The target is the cell division protein ZapA from Bacteroidota.

Target sequence: MPEVSLKITIAGRTYPITVQTNERETVLQAASVLSEEIIRFEKEYDVRDKQDLLAMAALKIATLLVELKDKHNNTEPTLFNQLEDLHHLINRELPI

Starting nanobody, numbered sequentially along the chain: EVQLVESGGGLVQAGGSLRLSCVASGISLSTNLIAWYRQPPGNERDWVATILAGLTYYADSVKGRFTVSRDNAKNTLYLQMNSLEPEDTATYYCWDENYEIWGQGTLVTVSS

Modelled complex:
């Protein structure tokens, strides 16, 4: 897979990263989401310390991620088990 | 269901003190960013104070007079308001940044 170099800016600092070409849009969107939260917290809550801003944004995003993983795990194992049951049924009904 | 319910508002004389409470249900407040806002009569809602874990931030107009704190065992956020002035008269709201929800508000009136 071809690679591309990007420059992303978070909390006023620019980071060079290398990603696969098909990852470019996802990484840019993720950087934008994070930067928007940091800017909002800085303006809304008069937070001036960049480490505090990063911690605030990271904790909010990580909390949402944990909540999504809890829902995903509860749903995904059920769907996976159903697919595995169907897979086993099909294999038993088809002679080799 | 996620809810925030403010209480503790009332009438108080200038120079007095009042403690507001914000009780959360359906969520834990321990890791969420929670803020107090106030809406003076006829005006827009203004930010007052914010807490995230142990980090606290205050608007300049209340710094040194107001203190925000959290009781995780009661899932409750407090706003201790000291040295109240007539300009502090407002409906006070709590806001959960993570869930983007408001409480119903509690009215504080400071008489001269």
């Amino acid at each position: 897979m071809p690679e591309v170099s990007l420059k992303i800016t978070i909390a006023g600092r620019t980071y060079p990263i290398t990603v696969q070409t098909n990852e470019r849009e996802t990484v840019l969107q993720a950087a934008s989401v994070l930067s928007e939260e940091i800017i909002r917290f800085e303006k809304e809550y008069d937070v001036r310390d960049k480490q505090d801003l990063l911690a605030m944004a990271a904790l909010k995003i990580a909390t949402l991620l944990v909540e999504l993983k809890d829902k995903h795990n509860n749903t995904e194992p059920t769907l996976f088990n159903q697919l595995e049951d169907l897979h086993h049924l099909i294999n038993r009904e088809l002679p080799i | 269901e996620v809810q925030l319910v403010e209480s503790g508002g009332g009438l108080v004389q200038a120079g007095g003190s009042l403690r507001l409470s914000c009780v959360a249900s359906g969520i834990s407040l321990s890791t969420n960013l929670i803020a107090w806002y106030r809406q003076p009569p006829g005006n827009e809602r203004d930010w007052v104070a914010t807490i995230l874990a142990g980090l606290t931030y205050y608007a300049d107009s209340v710094k040194g007079r107001f203190t925000v704190s959290r009781d995780n065992a009661k899932n409750t956020l407090y706003l201790q308001m000291n040295s109240l002035e007539p300009e502090d008269t407002a409906t006070y709201y709590c806001w959960d940044e993570n869930y983007e929800i408001w409480g119903q508000g509690t009215l504080v009136t400071v008489s001269s």

All structures and effects on binding are computed, reflecting a model's assessment of the interface rather than any measurement.

The first mutant changes the nanobody's tyrosine 57 to phenylalanine in CDR2, and predicted binding is weaker. Tyr57 lies against target Val47 and Asp52 and hydrogen-bonds to the latter. Removing its hydroxyl may cost an anchor, but the mutant cannot be placed reliably enough to tell. The starting design remains the incumbent.

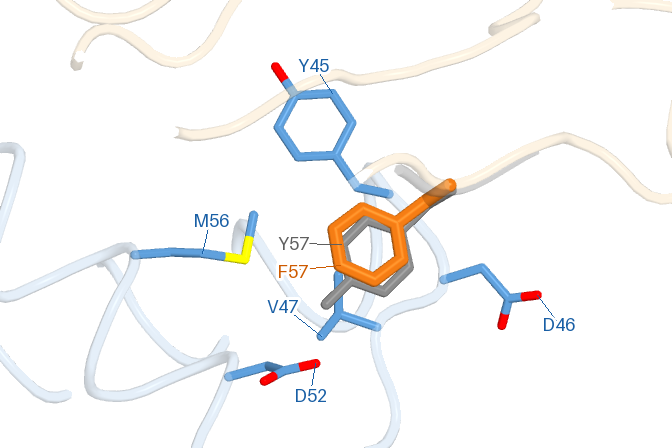
Tyrosine 57 to phenylalanine, overlaid on the earlier pose near target Val47 and Asp52, with the old side chain gray, the new orange and target residues blue. Dashes in these pictures mark polar contacts in a single prediction; the text follows the consensus of the predictions, so the two can differ.

Changing asparagine 98 to lysine in CDR3 is predicted to impair binding. Asn98 only grazes target Lys60, Thr63 and Leu64. The new pose is uncertain, though a positive charge beside target Lys60 could be repelled.

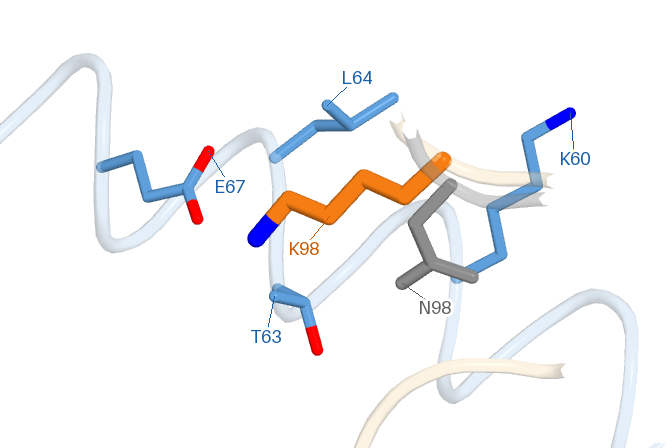
Asparagine 98 to lysine, overlaid near target Lys60, Thr63 and Leu64.

A CDR3 mutant combining tryptophan 95 to asparagine with glutamate 97 to glutamine underperforms in silico. Trp95 only brushes target Tyr45, whereas Glu97 hydrogen-bonds to it and forms salt bridges with target Arg40 and Lys60. No dependable pose emerges; the lost charge is a plausible cause, although the substitutions cannot be separated.

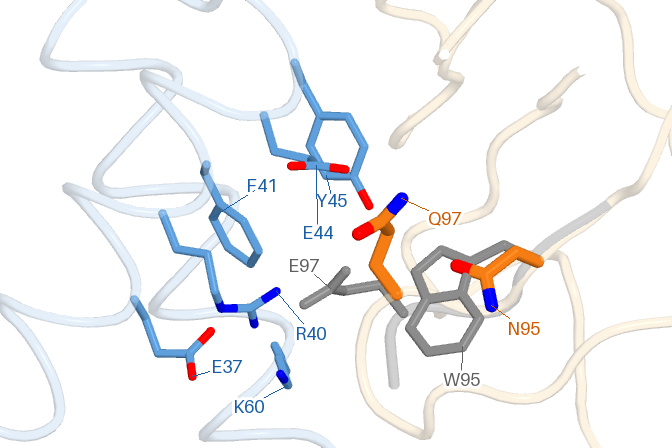
Glutamate 97 to glutamine and tryptophan 95 to asparagine, overlaid near target Arg40, Tyr45 and Lys60.

Together, asparagine 32 to valine in CDR1, leucine 55 to lysine in CDR2 and glutamate 97 to tryptophan are predicted to diminish binding. Asn32 and Leu55 scarcely reach target Thr63 and Asp52, respectively. The mutant's placement is unresolved, but tryptophan cannot replace the salt bridges of Glu97.

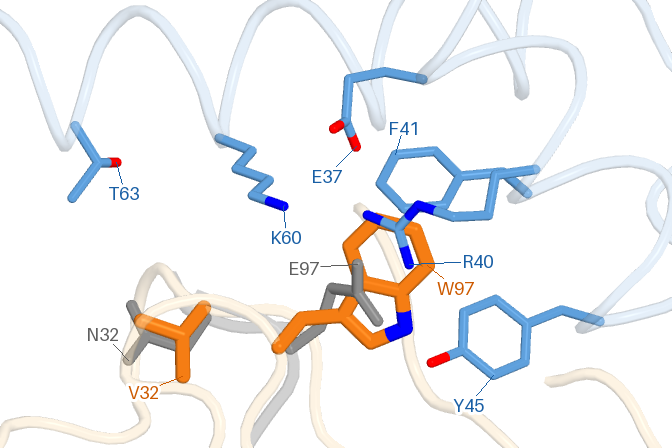
Glutamate 97 to tryptophan and asparagine 32 to valine, overlaid near target Arg40, Lys60 and Thr63.

Leucine 52 to tryptophan, in CDR2, is predicted to boost binding and yields a new incumbent. Leucine rests on target Met56 and Leu59, and tryptophan on Ala55 and Met56, where its broad ring probably covers the nonpolar helix surface better. Elsewhere, the nanobody's Glu100 gains a salt bridge to target Lys60, while its Tyr57 stops packing against target Asp52.

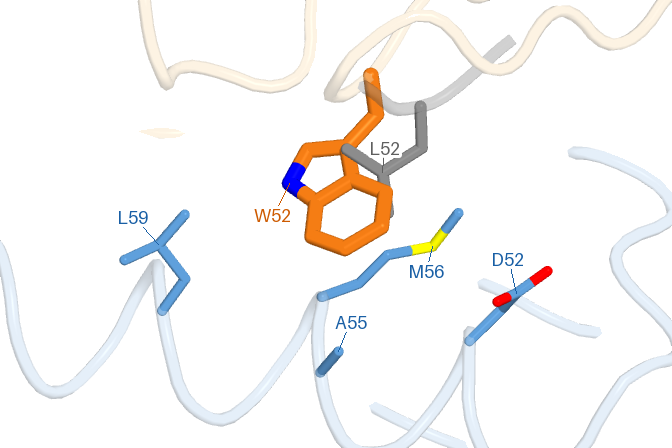
Leucine 52 to tryptophan, with target Ala55, Met56 and Leu59.

In CDR1, threonine 31 to serine with leucine 33 to isoleucine leaves predicted binding about the same. Either residue at 31 merely skims target Leu59, while Ile33 adds target Phe41 to its partners Tyr45 and Met56. The nanobody's Lys63 gains a salt bridge to target Asp46, but the Glu100 bridge disappears. These changes may offset one another, and the incumbent stands.

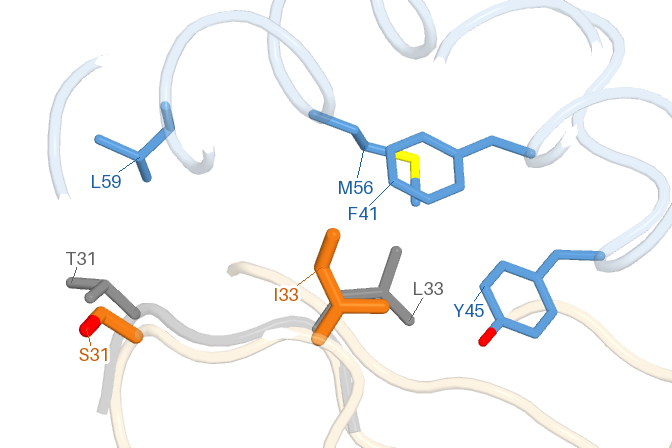
Leucine 33 to isoleucine and threonine 31 to serine, with target Phe41, Tyr45, Met56 and Leu59.

The mutant carrying leucine 33 to valine, tyrosine 57 to phenylalanine and glutamate 97 to aspartate is superior by the score, and all three are carried forward. Val33 adds contact with target Phe41 while keeping Tyr45 and Met56. Phe57 lies on target Val47 and Met56, as the incumbent's tyrosine does; that tyrosine no longer bonds to Asp52, which may make its hydroxyl dispensable. Asp97 retains the salt bridges and the bond to target Tyr45, packs on Tyr45 instead of Phe41 and Lys60, and adds a backbone hydrogen bond with Lys60. The nanobody's Trp95 now also bonds to target Tyr45 and its Leu55 meets target Asp52, though the Glu100 bridge is lost. Shorter side chains may seat the loops more closely, but no single substitution can be credited.

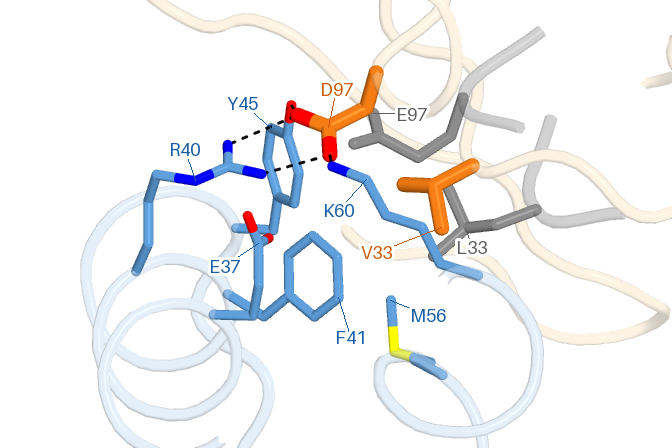
Glutamate 97 to aspartate and leucine 33 to valine, with target Arg40, Phe41, Tyr45, Met56 and Lys60.

Predicted binding is much weaker with threonine 50 to isoleucine in CDR2 and tyrosine 99 to glycine in CDR3. Thr50 sits against target Tyr45, and Tyr99 both contacts and hydrogen-bonds to target Glu67. Isoleucine may fit poorly, and glycine removes the side chain serving Glu67, but without a credible pose neither explanation is secure.

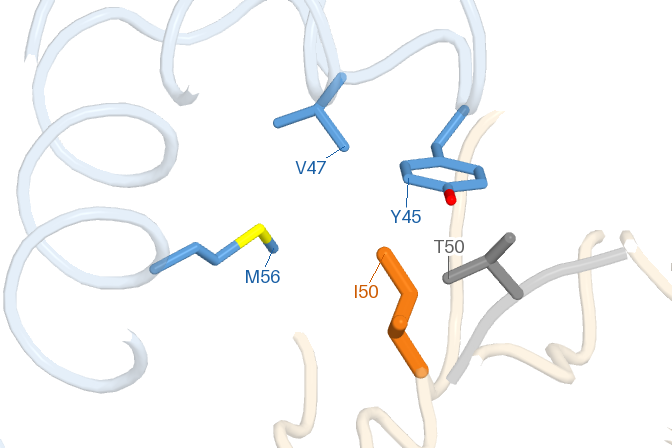
Threonine 50 to isoleucine, with target Tyr45, Val47 and Met56.

Valine 33 to alanine, on its own, is predicted to impair binding severely. Val33 nestles against target Phe41, Tyr45 and Met56, and the mutant finds no settled position. A lone methyl group is probably too small to fill this hydrophobic site.

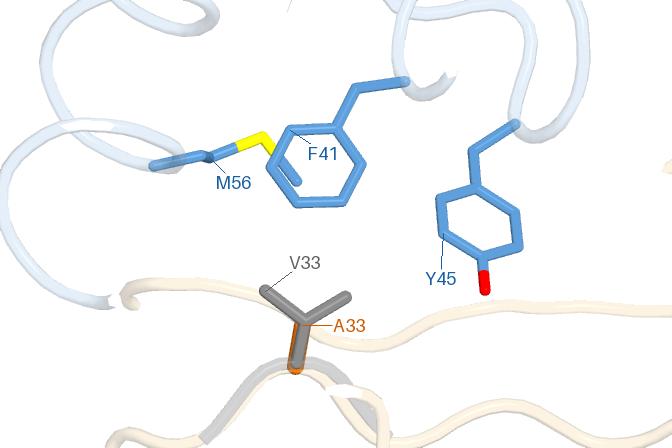
Valine 33 to alanine, overlaid near target Phe41, Tyr45 and Met56.

A mutant with threonine 50 to isoleucine, leucine 55 to lysine and tyrosine 99 to phenylalanine is far inferior by the score. The original residues contact target Tyr45, Asp52 and Glu67, respectively, and the new arrangement is uncertain. Phenylalanine lacks the hydroxyl for bonding to Glu67, but the recurring Ile50 is also suspect.

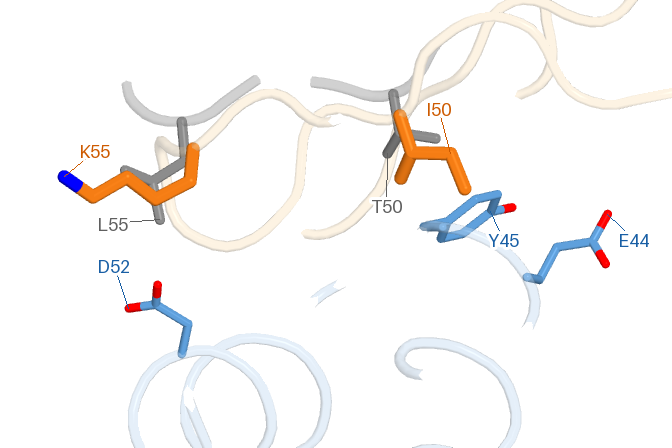
Threonine 50 to isoleucine and leucine 55 to lysine, overlaid near target Glu44, Tyr45 and Asp52.

Pairing leucine 55 to glycine with tyrosine 99 to arginine is predicted to improve binding, and this mutant becomes the incumbent. Gly55 gives up leucine's contact with target Asp52, while Arg99 replaces tyrosine's packing and hydrogen bond with a salt bridge to target Glu67. Charge pairing is the more visible explanation, although glycine could also relax CDR2.

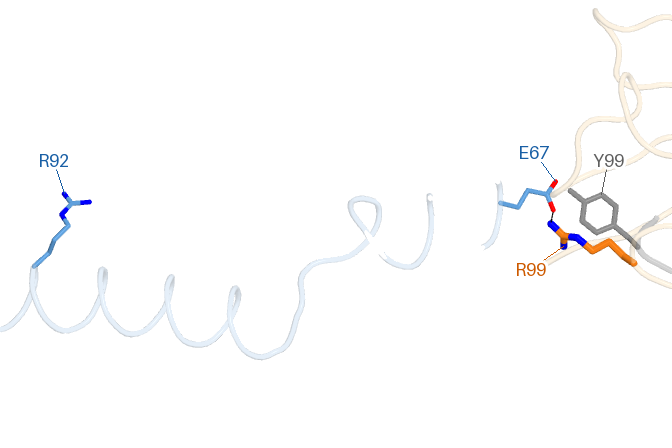
Tyrosine 99 to arginine, with target Glu67 and Arg92.

Threonine 50 to isoleucine with aspartate 97 to tryptophan underperforms badly in silico. Both positions contact target Tyr45 in the incumbent, and Asp97 also pairs with target Arg40 and Lys60. The mutant has no trustworthy pose, perhaps because a bulky neutral ring suits this charged site poorly, though Ile50 may contribute.

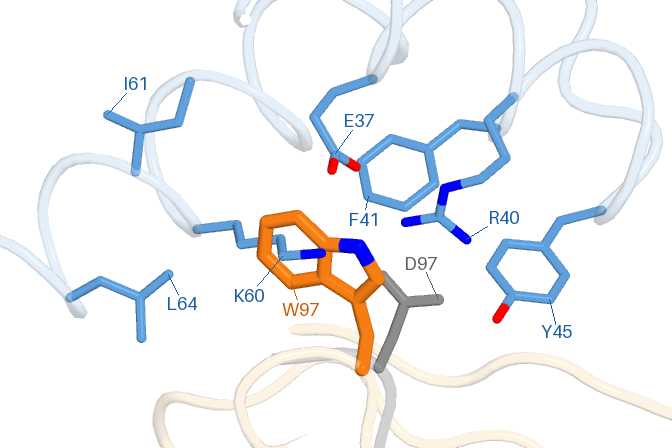
Aspartate 97 to tryptophan, overlaid near target Arg40, Phe41, Tyr45 and Lys60.

Threonine 31 to lysine, asparagine 32 to threonine and tryptophan 52 to tyrosine are jointly predicted to diminish binding sharply. The CDR1 pair lightly touches the target around Leu59 and Thr63, whereas Trp52 now covers target Ala55, Met56 and Leu59. Tyrosine may cover that patch less well, and Lys31 may be repelled by target Lys60, but the pose is too doubtful to decide.

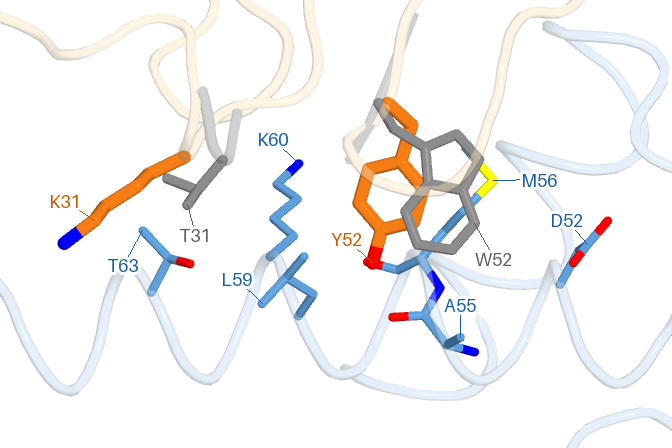
Tryptophan 52 to tyrosine and threonine 31 to lysine, overlaid near target Ala55, Met56, Leu59 and Lys60.

With leucine 29 to isoleucine in CDR1, glycine 54 to threonine in CDR2 and phenylalanine 57 to tyrosine, predicted binding is weaker. Positions 29 and 54 make no lasting target contact before or after. Tyr57 keeps target Val47 and Met56 and regains the hydrogen bond to Asp52, so the contacts do not explain the decline.

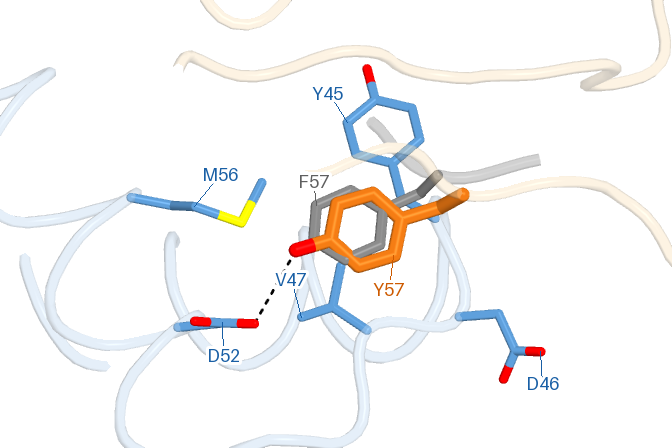
Phenylalanine 57 to tyrosine, with target Val47, Asp52 and Met56.

Combining alanine 35 to serine in CDR1, threonine 50 to proline and tryptophan 95 to glutamine gives a mutant markedly inferior by the score. Ala35 and Thr50 press against target Tyr45, and Trp95 hydrogen-bonds to it. No reliable pose remains, plausibly because the cradle for this ring is altered throughout; proline may also distort the strand.

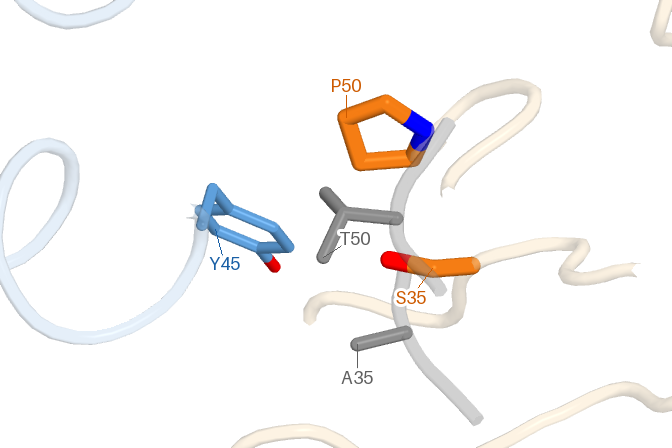
Alanine 35 to serine and threonine 50 to proline, with target Tyr45.

Alanine 35 to methionine with threonine 50 to phenylalanine is predicted to impair binding greatly. Both small residues flank target Tyr45. Their larger replacements may occupy the space its ring needs, although the mutant's placement is uncertain.

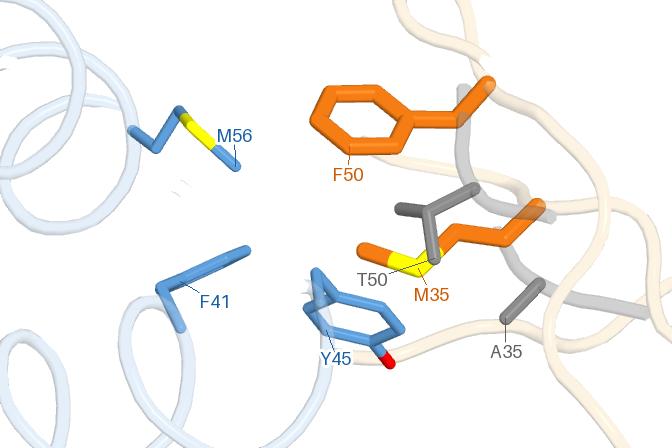
Alanine 35 to methionine and threonine 50 to phenylalanine, with target Phe41, Tyr45 and Met56.

Asparagine 32 to serine, alanine 53 to glycine in CDR2 and aspartate 97 to threonine together make predicted binding far weaker. The first two lose faint contacts with target Thr63 and Leu59. Thr97 lies against target Phe41 and Tyr45 and still bonds to Tyr45, but forfeits the salt bridges to Arg40 and Lys60 and the backbone hydrogen bond. New contacts from the nanobody's Asn98 and Arg99 to target Thr63 apparently cannot compensate.

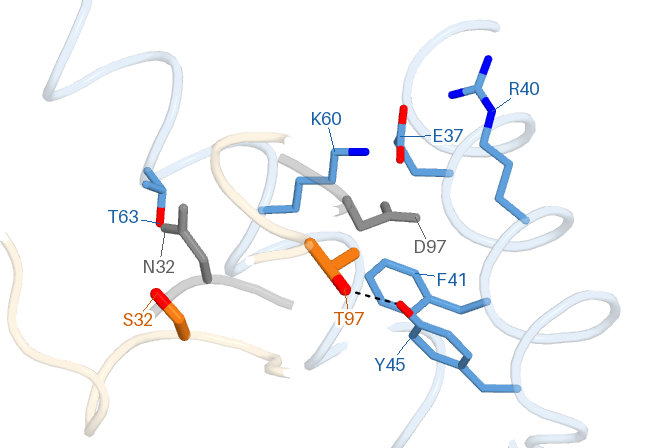
Aspartate 97 to threonine and asparagine 32 to serine, with target Arg40, Phe41, Tyr45, Lys60 and Thr63.

The mutant with valine 33 to glycine and threonine 50 to serine strongly underperforms in silico and has no well-defined pose. Glycine removes the side chain that meets target Phe41, Tyr45 and Met56, and serine trims another neighbor of Tyr45. Given the result with alanine, the gap at position 33 may be explanation enough.

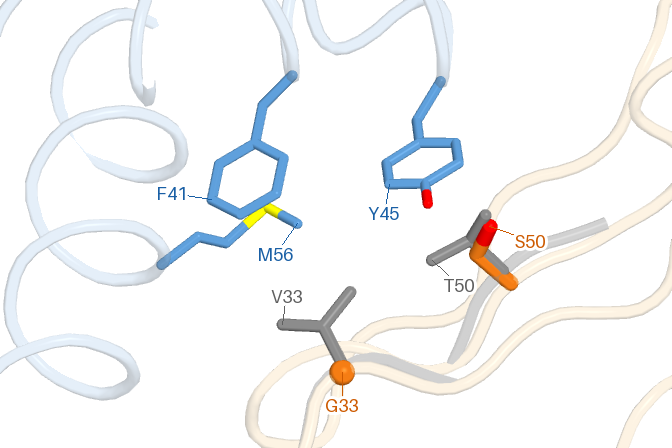
Valine 33 to glycine and threonine 50 to serine, overlaid near target Phe41, Tyr45 and Met56.

The best design overall is therefore the incumbent carrying Val33, Trp52, Gly55, Phe57, Asp97 and Arg99. Its predicted binding is far stronger than the starting nanobody's, with moderate confidence in the modelled interface.

Final sequence: EVQLVESGGGLVQAGGSLRLSCVASGISLSTNVIAWYRQPPGNERDWVATIWAGGTFYADSVKGRFTVSRDNAKNTLYLQMNSLEPEDTATYYCWDDNREIWGQGTLVTVSS

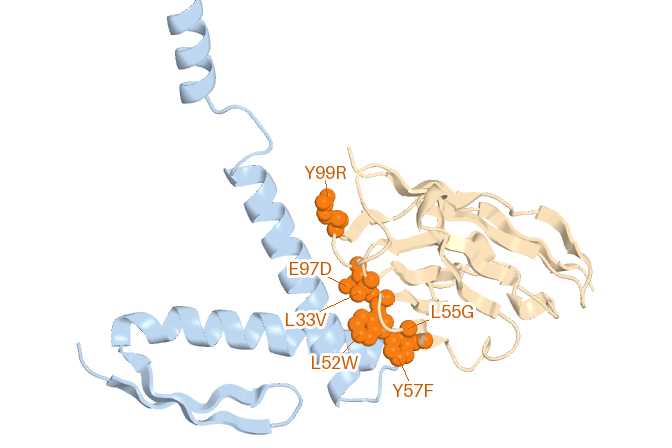
The final complex, with the target pale blue, the nanobody pale orange and side chains that differ from the start as orange spheres.

The predictions favor a binder that closely surrounds target Tyr45, using Ala35, Thr50 and framework Trp47 for packing, Trp95 and Asp97 for hydrogen bonds, and a medium aliphatic side chain at 33 that also reaches target Phe41 and Met56. Beside this core, they favor tryptophan at 52 over target Ala55, Met56 and Leu59, and an aromatic ring at 57 on target Val47 and Met56, whose need for a hydroxyl appears to depend on context. Framework Tyr37 bonds to target Glu44 but is never varied. The preferred charges are an acid at 97 for target Arg40 and Lys60, despite nearby Glu37, and arginine at 99 for target Glu67. The predictions argue against shrinking position 33 to alanine or glycine and against lysine at 98. They also discourage neutralizing 97, changing Ala35 or replacing Thr50, although that evidence comes only from combined substitutions.